Q: What chemical problem does this site pose for a binder?

A: The target, a hemolysin from Fusobacterium (possibly just one domain of it), presents strands flanked by helices and loops, where leucine, valine and tyrosine lie among charged side chains. A binder has to cover greasy surface while accommodating the charges beside it. Every structure here is computed, and each effect on binding comes from calculation rather than experiment.

Q: Here are the sequences.

Target: MDEINDIGNVIANTIDNKGEDKRNFFGILRAQRGATDLYNISGDSLNLLNEAYKSNKIGADEYKEGLRNIIEATGNDLGLNVSLVYLDTSTMPKDSKGSVGAAYIDKETGRTLIPINTDKIGSISELLGTVFEEISHIRDGLAGRQDKKVADDKSNNEKGLESLGRPSNDYAKKKFEKNDSSINLTTDQYHIV

Starting minibinder: MALYERYMQETVHGVRTESREVQLRRFEEFMRERGIDPDTASPVALLFAALRFKDELKRELAR

The predicted pose of the binder on its target:
């Protein structure tokens, strides 16, 4: 891990005068390291949750709540205040309606938010890939590396920066493929507790 | 159904102790007290407002 970071720093200083492909390389390495950190913190809990769902010990509603709790706890370990919200296409924020998930930061409170479009997720691996990707975006955003609002898309660098979450997505899909399962997520129904 | 109603419903799952209508009126008051206008606030601002409202409900239940 430290060797990859050292190599990344040396190459980044050389490559900043070059095109998008070389910037994407170091962003990919950073995203892979971030996904590894997430898996080291949450992987055991997520594997247990996935096994419980696959073996029919819990249903989709229990899975949704379990995932929310695990991600909030993982966020706390990373110094983040992260919330998952399960929406659909009609309720996704306007600039994210075409997306499976998104990431938002409330600058006043430091609270962060990952809305998930339940209409666009059919499997646990898709869900976990999306969550890992959006946490990567949150971490980049808090570090000042990613602008969530793009006034125009004149540069491959802007598209490249947004695609830098894909390695985190791919990492999670690979890590959780053994216990992958289809899942029918819905938004919450109102219920008095 | 208005967007802020959907957001309240979808964020306060598991913390609700009252009818939907009562809880919605409380959320509307919560937003008004904080200068958040559901007619002009962005969807993201409404989502964060709903999350803060959920935190208030959790504090009420912990007493």
């Amino acid at each position: 891990m430290d060797e990859i970071n050292d190599i990344g720093n040396v190459i980044a200083n050389t490559i900043d005068n070059k095109g998008e492909d070389k910037r994407n390389f170091f962003g990919i390495l950073r995203a892979q390291r971030g996904a590894t950190d997430l898996y080291n913190i949450s992987g055991d809990s997520l594997n247990l949750l996935n096994e419980a769902y696959k073996s029919n010990k819990i249903g989709a509603d229990e899975y949704k709540e379990g995932l929310r709790n695990i991600i909030e706890a993982t966020g706390n370990d990373l110094g983040l205040n992260v919330s998952l919200v399960y929406l659909d296409t009609s309720t996704m924020p306007k600039d994210s309606k075409g997306s499976v998930g998104a990431a938002y930061i409330d600058k006043e409170t430091g609270r962060t938010l990952i809305p998930i479009n339940t209409d666009k997720i059919g499997s646990i691996s898709e869900l976990l890939g999306t969550v890992f990707e959006e946490i990567s975006h949150i971490r980049d955003g808090l570090a000042g590396r990613q602008d969530k609002k793009v006034a125009d898309d004149k540069s491959n660098n802007e598209k490249g920066l947004e695609s830098l979450g894909r390695p985190s997505n791919d990492y999670a899909k690979k890590k959780f493929e053994k216990n992958d399962s289809s899942i029918n997520l819905t938004t919450d129904q109102y219920h008095i507790v | 159904m208005a967007l802020y109603e959907r957001y309240m419903q979808e964020t306060v799952h598991g913390v609700r102790t009252e009818s939907r209508e009562v809880q919605l009126r409380r959320f509307e008051e919560f937003m008004r007290e904080r200068g958040i206008d559901p007619d002009t606030a962005s969807p993201v601002a409404l989502l964060f407002a709903a999350l803060r409202f959920k935190d208030e409900l959790k504090r009420e239940l912990a007493r």

How do they first meet?

A: The binder's first helix lays Leu3, Arg6 and Tyr7 against target Thr91. Its third helix runs from target Pro93 to Arg111, with binder Phe48 resting on the strands. Each candidate makes swaps in the binder and is compared with the running best, initially this design.

Q: What comes of Gln9 to Leu with Glu33 to Ala?

A: Predicted affinity rises, and this becomes the running best. Gln9, in the first helix, lay against target Tyr190; Leu9 instead meets Ile192, a natural hydrophobic partner, while binder Arg6 picks up Tyr190. Position 33 has no stable target contact either way. The new packing may explain the gain, but neither swap is tested alone.

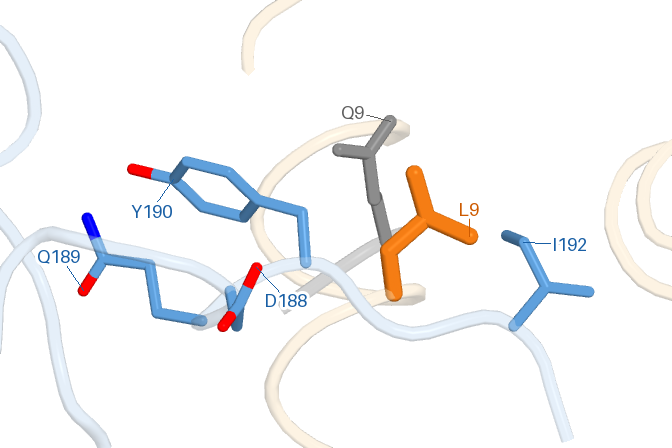
Gln9 to Leu near target Tyr190 and Ile192, with the old side chain gray, the new one orange and target residues blue. Throughout, dashed lines are the polar contacts of just the one model drawn; the discussion ignores those that don't recur across predictions.

Q: And Arg20 to His, Leu47 to Ala and Lys58 to Leu?

A: Predicted affinity falls sharply, and no reliable binding arrangement emerges. Arg20 had rested on target Ile192 and Leu47 on Leu113, while Lys58 only grazed Glu72. Alanine would remove much of the third helix's hydrophobic cover over Leu113, one plausible cause.

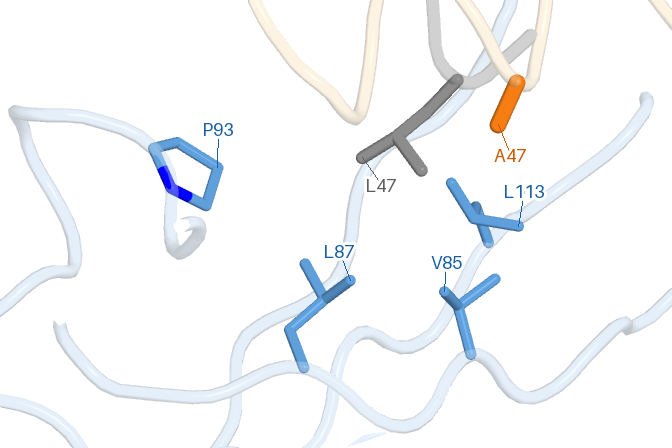
Leu47 to Ala, with target Leu87, Pro93 and Leu113.

Q: How about Leu3 to Asn and Glu10 to Lys?

A: The pair is expected to reduce affinity. Asn3 gives up leucine's contact with target Thr91. In the running best, Glu10 forms a salt bridge with target Arg68, lies against Val85 and Tyr86, and hydrogen-bonds to the Tyr86 backbone. Lys10, oppositely charged, pairs with target Asp88 instead, and binder Tyr7 loses its contact with Leu87.

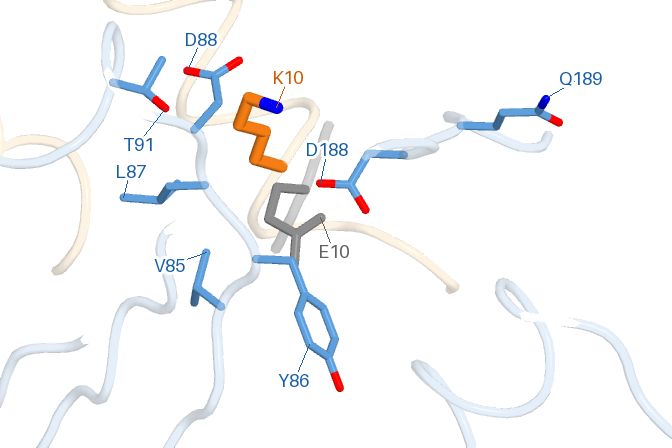
Glu10 to Lys, with target Val85, Tyr86 and Asp88.

Q: What about Arg6 to Glu with Thr17 to Ser?

A: That brings a large predicted loss, with no dependable placement of the binder. Arg6 had a salt bridge to target Asp88 and a hydrogen bond to Tyr190, whereas Thr17, in a loop, merely brushed Val193. A glutamate near Asp88 could turn attraction into repulsion.

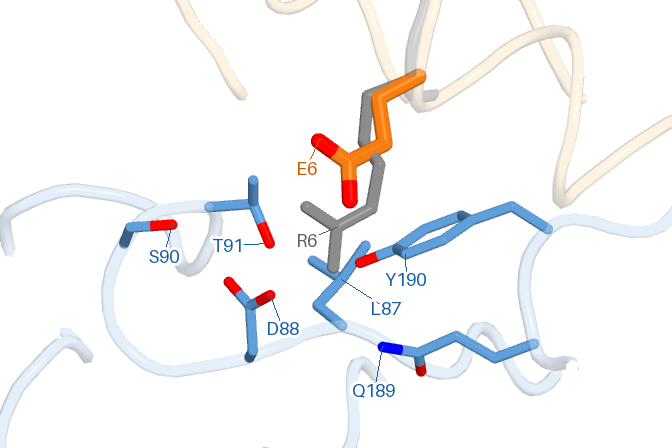
Arg6 to Glu, laid onto the earlier design's pose, with target Asp88, Thr91 and Tyr190.

Q: Suppose Arg16 goes to Met, Gln23 to Met and Arg52 to Asp?

A: Predicted affinity increases, and all three swaps join the running best. Arg52, in the third helix, had no settled partner, but Asp52 forms a salt bridge with target Arg111. Neither methionine holds a contact, and Arg16 had only skimmed target Val193. The charge match is the likeliest contributor, though it is not isolated.

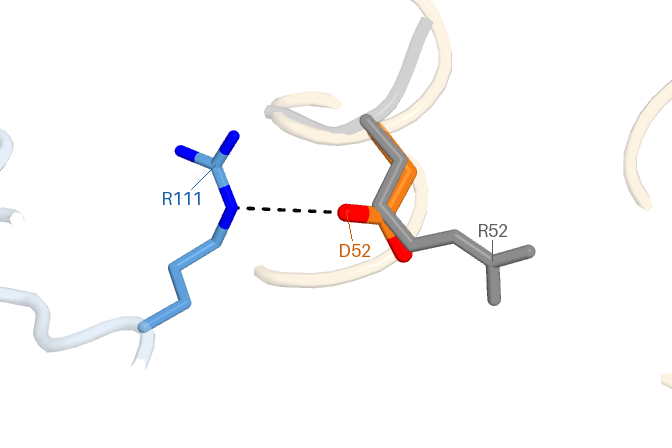
Arg52 to Asp, with target Arg111.

Q: What happens with Arg6 to Lys and Glu10 to Tyr?

A: Predicted affinity is essentially unchanged, so the running best stays. Lys6 rests on target Thr91, without arginine's hydrogen bonds to the Tyr86 backbone and Tyr190. Tyr10 trades the Arg68 salt bridge and its hydrogen bonds for packing on target Leu87, Thr91 and Thr187. Binder His13 meanwhile hydrogen-bonds to target Arg68 and Asp188. The new contacts may offset those lost.

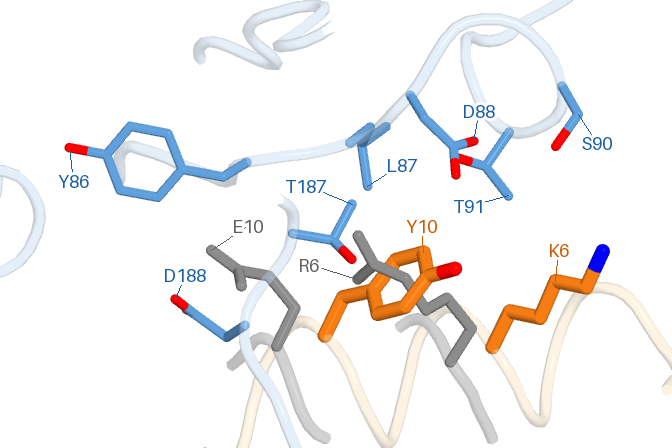
Glu10 to Tyr and Arg6 to Lys, with target Leu87, Thr91 and Thr187.

Q: And Arg6 to Ala with Asp55 to Arg?

A: Predicted affinity decreases. Ala6 hardly reaches target Thr91 and cannot make arginine's side-chain hydrogen bonds. Asp55 had paired with target Arg111, so Arg55 puts two positive charges together. Binder Leu51 also slips off Arg111 and Leu113. Either swap could be responsible.

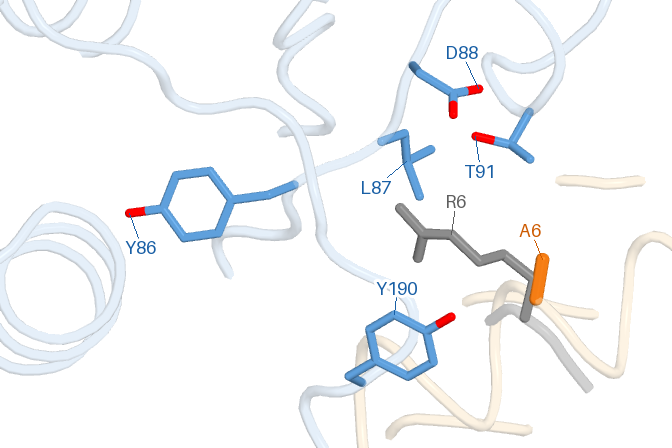
Arg6 to Ala, with target Tyr86, Thr91 and Tyr190.

Q: What do Leu9 to Val and Phe48 to Tyr do?

A: They are expected to reduce affinity greatly. The shorter Val9 only skims target Tyr190, where leucine had packed. Phe48 lay across target Tyr104 to Asp106 and Arg111 to Leu113. Tyr48 hydrogen-bonds to the backbone there but packs less widely, and binder Leu51 loses Leu113. Satisfying the hydroxyl may pull the ring from its seat, although Val9 could share the blame.

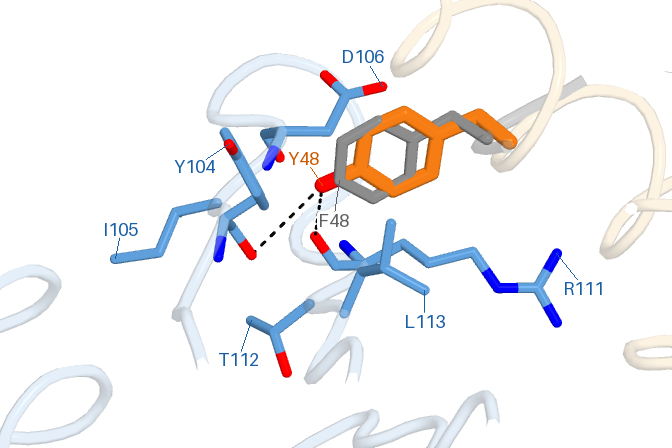
Phe48 to Tyr, with target Tyr104, Asp106, Arg111 and Leu113.

Q: How does the candidate with Ser42 to Asp and Ala45 to Lys fare?

A: It gives a predicted gain and becomes the running best. Neither position holds a target contact before or after, so contacts don't explain this. Position 42 lies just ahead of the third helix, where aspartate might cap the helix and pair with Lys45, but that is conjecture.

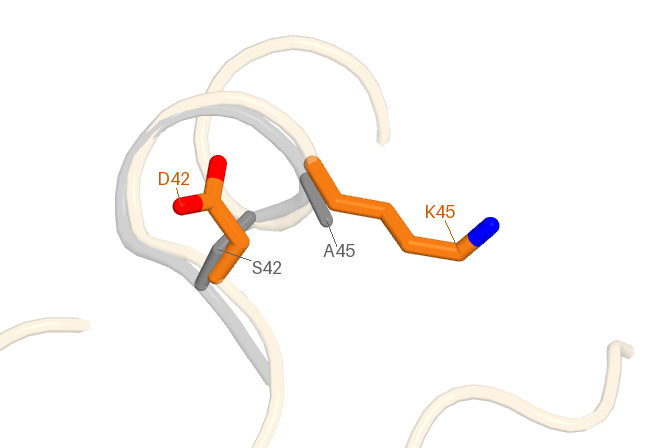
Ser42 to Asp and Ala45 to Lys, with no target residue close enough to be drawn.

Q: What follows from Leu3 to Phe and Glu10 to Gln?

A: Predicted affinity falls steeply. Phe3 fails to keep leucine's contact with target Thr91. Gln10 still lies against target Val85 and Tyr86, but the neutral amide lacks the Arg68 salt bridge, and the hydrogen bonds to Tyr86 and Tyr190 disappear. Similar shape apparently does not preserve glutamate's polar contacts.

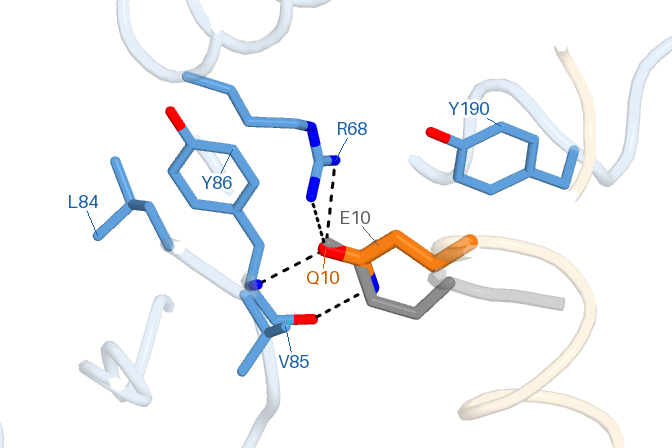
Glu10 to Gln, with target Arg68, Val85, Tyr86 and Tyr190.

Q: And Glu10 to Gln alongside Met1 to Phe and Glu18 to Arg?

A: The predicted loss is again large. Gln10 now leaves target Arg68 for Leu87 and Thr187, hydrogen-bonding to Asp88 and Thr91. Phe1 drops methionine's faint contact with target Gln189, Arg18 gains a backbone hydrogen bond to Tyr190, and binder Pro43 loses Pro93. Glutamine is the shared suspect, though tyrosine showed that losing the salt bridge need not be costly.

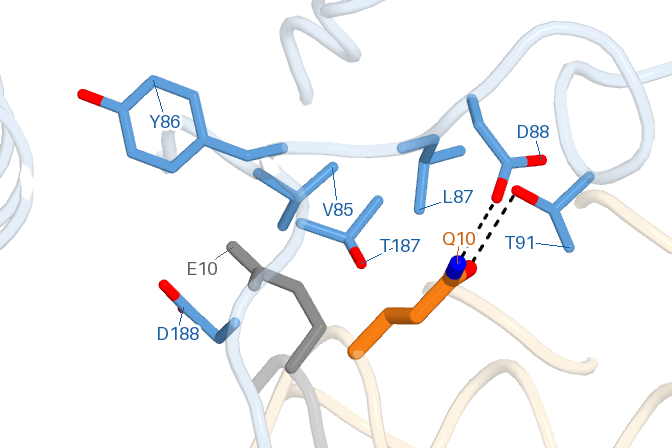
Glu10 to Gln, with target Leu87, Asp88, Thr91 and Thr187.

Q: What about Glu10 to Asp with Asp55 to Glu?

A: Predicted affinity decreases, although both charges are preserved. Asp10 keeps target Arg68, Val85 and Tyr86 but loses the hydrogen bond to Tyr190. The longer Glu55 no longer pairs with target Arg111, and binder Leu51 loses that residue too. Reach seems to matter as well as charge.

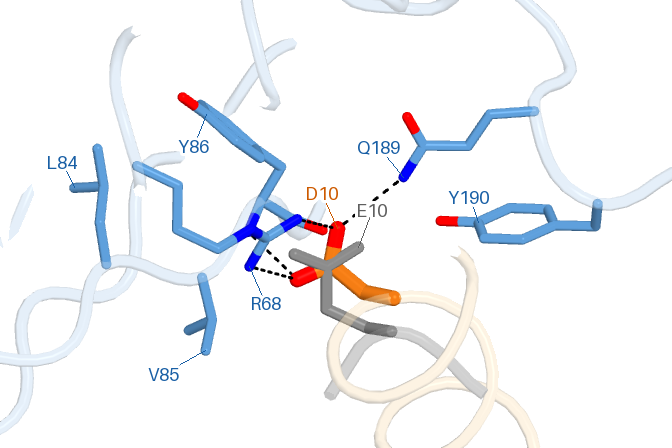
Glu10 to Asp, with target Arg68, Tyr86 and Tyr190.

Q: How do Arg6 to Val and Val44 to Thr turn out?

A: Together they are expected to reduce affinity substantially. Val6 retains target Thr91 but not arginine's hydrogen bond to the Tyr86 backbone. Thr44 touches target Pro93 and Tyr104 as valine did, while bringing a hydroxyl onto largely nonpolar surface. Both branch close to the backbone, and valine at 6 may suit its helix less well than arginine.

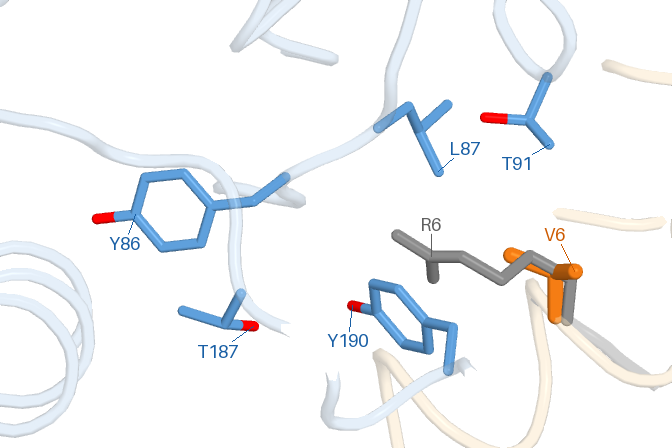
Arg6 to Val, with target Tyr86 and Thr91.

Q: And Leu9 to Met with Arg20 to Asp?

A: There is a large predicted loss, and the binder shifts on the target. In the running best, Leu9 only brushes target Gln189 and Tyr190; Met9 brushes Asp188 instead. Position 20 has no lasting contact either way. Binder Glu10 comes off target Val85, but the swapped residues' own contacts explain little.

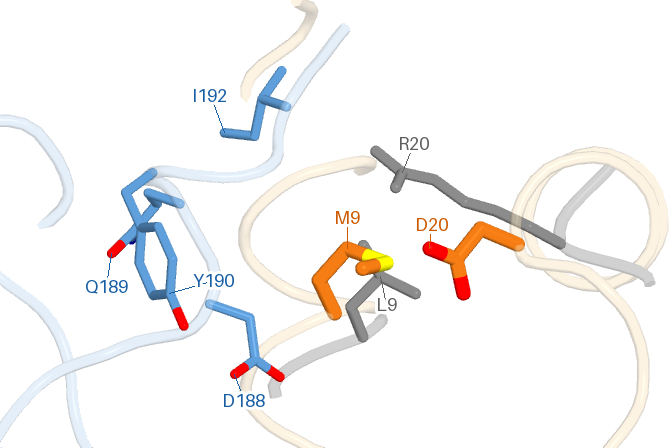
Arg20 to Asp and Leu9 to Met, with target Asp188, Gln189 and Tyr190.

Q: What is the effect of Leu47 to Trp and Asp55 to Gly?

A: Predicted affinity falls heavily, and the complex has no trustworthy pose. Leu47 had fitted against target Pro93 and Leu113, where tryptophan may be too bulky. Glycine removes Asp55's salt bridge to target Arg111 and could also loosen the helix.

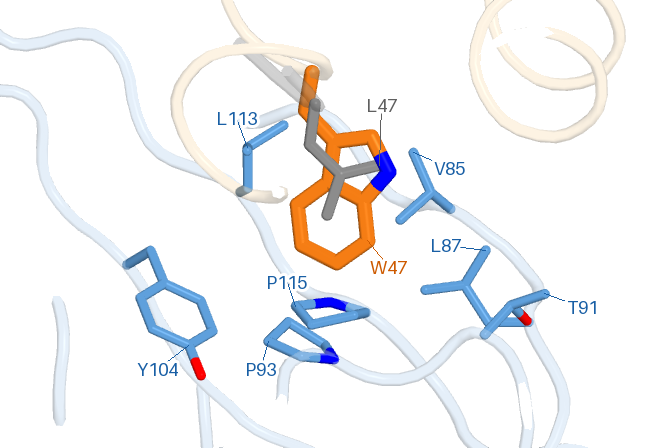
Leu47 to Trp, with target Pro93, Tyr104 and Leu113.

Q: What about Leu9 to Phe with Glu10 to Asp?

A: Predicted affinity decreases markedly. Phe9 settles on target Tyr190 more fully than leucine, and binder Arg20 gains Ile192. Asp10, however, keeps only the Tyr190 hydrogen bond, losing target Arg68, Val85 and Tyr86. The added packing seems not to make up for leaving the strand.

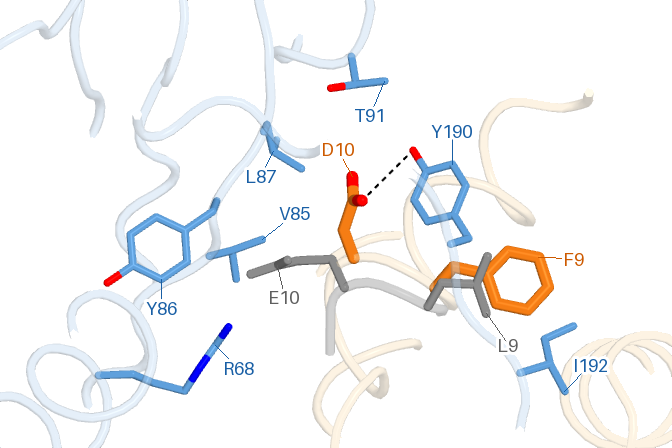
Glu10 to Asp and Leu9 to Phe, with target Arg68, Tyr86 and Tyr190.

Q: Take Pro43 to Ser, Leu47 to Met and Leu51 to Gly. What happens?

A: The result is a large predicted loss. Ser43 only grazes target Pro93, which proline had packed against. Met47 keeps target Pro93 and Leu113 and adds Tyr104 and Pro115. Gly51 makes a backbone hydrogen bond to target Arg111 but surrenders leucine's packing on Ser83, Arg111 and Leu113. Methionine's wider reach probably cannot replace the cover lost on either side.

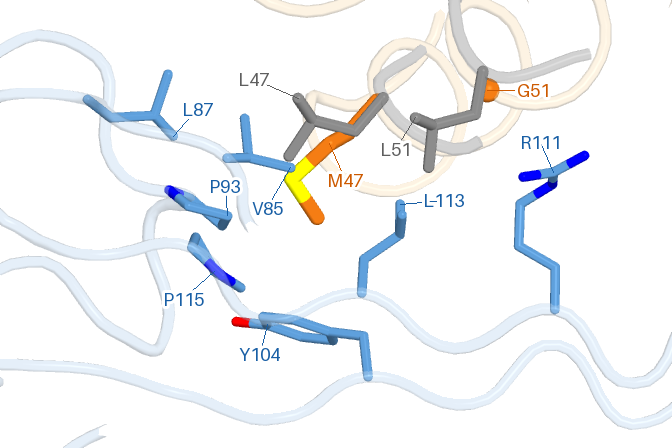
Leu47 to Met and Leu51 to Gly, with target Pro93, Arg111 and Leu113.

Q: And Leu9 to Ile with Met16 to Phe?

A: This pair is expected to reduce affinity. Ile9 packs against target Tyr190, which leucine only brushed, and position 16 stays without a stable partner. The contacts offer no clear reason for the decline.

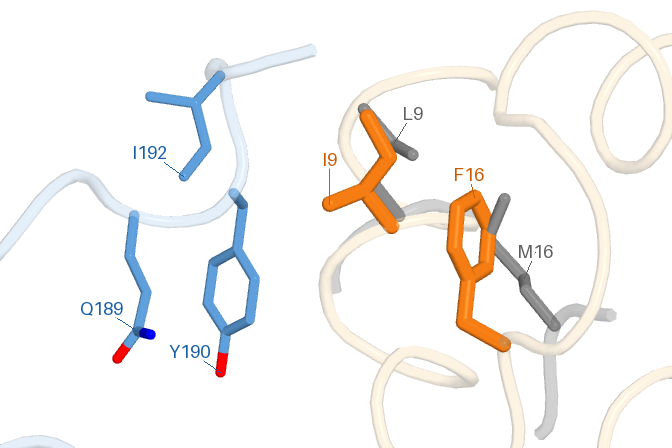
Leu9 to Ile and Met16 to Phe, with target Gln189, Tyr190 and Ile192.

Q: Which design comes out on top?

A: The one carrying Gln9 to Leu, Arg16 to Met, Gln23 to Met, Glu33 to Ala, Ser42 to Asp, Ala45 to Lys and Arg52 to Asp. Its predicted affinity is far above the starting design's, and its interface is modelled with confidence.

Final binder: MALYERYMLETVHGVMTESREVMLRRFEEFMRARGIDPDTADPVKLLFAALDFKDELKRELAR

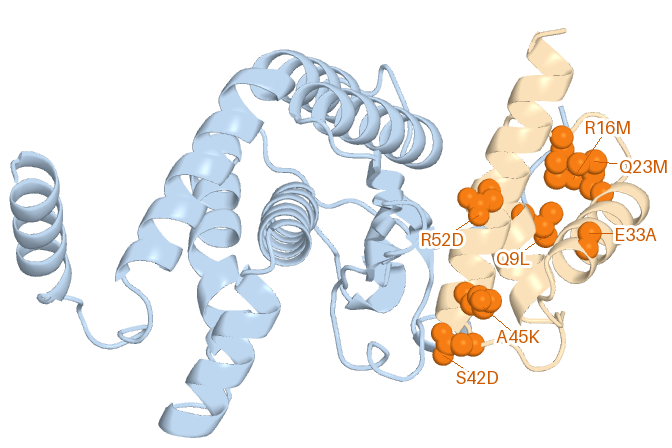
The whole final complex, with the target pale blue, the binder pale orange and side chains that differ from the start as orange spheres.

Q: What does this target want from a binder?

A: The predictions favor hydrophobic cover with well-placed polar partners, though grouped swaps leave individual roles uncertain. On the binder's third helix, Pro43, Val44, Leu47, Phe48 and Leu51 cover the surface around target Pro93, Tyr104 and Leu113, while short acids at 52 and 55 pair with Arg111.

On the first helix, they favor Leu3 and Tyr7 against target Thr91, a long basic residue at 6, and leucine at 9. Glu10 links target Arg68, Tyr86 and Tyr190, with binder His13 nearby meeting Glu65 and Tyr190. Tyrosine at 10, paired with Lys6, is an equally rated alternative.

The predictions argue against an acid or short side chain at 6, glutamine, aspartate or lysine at 10, and positive charge facing target Arg111. They also disfavor shrinking the third helix's hydrophobic side chains, crowding position 47, or adding hydroxyls at 44 and 48.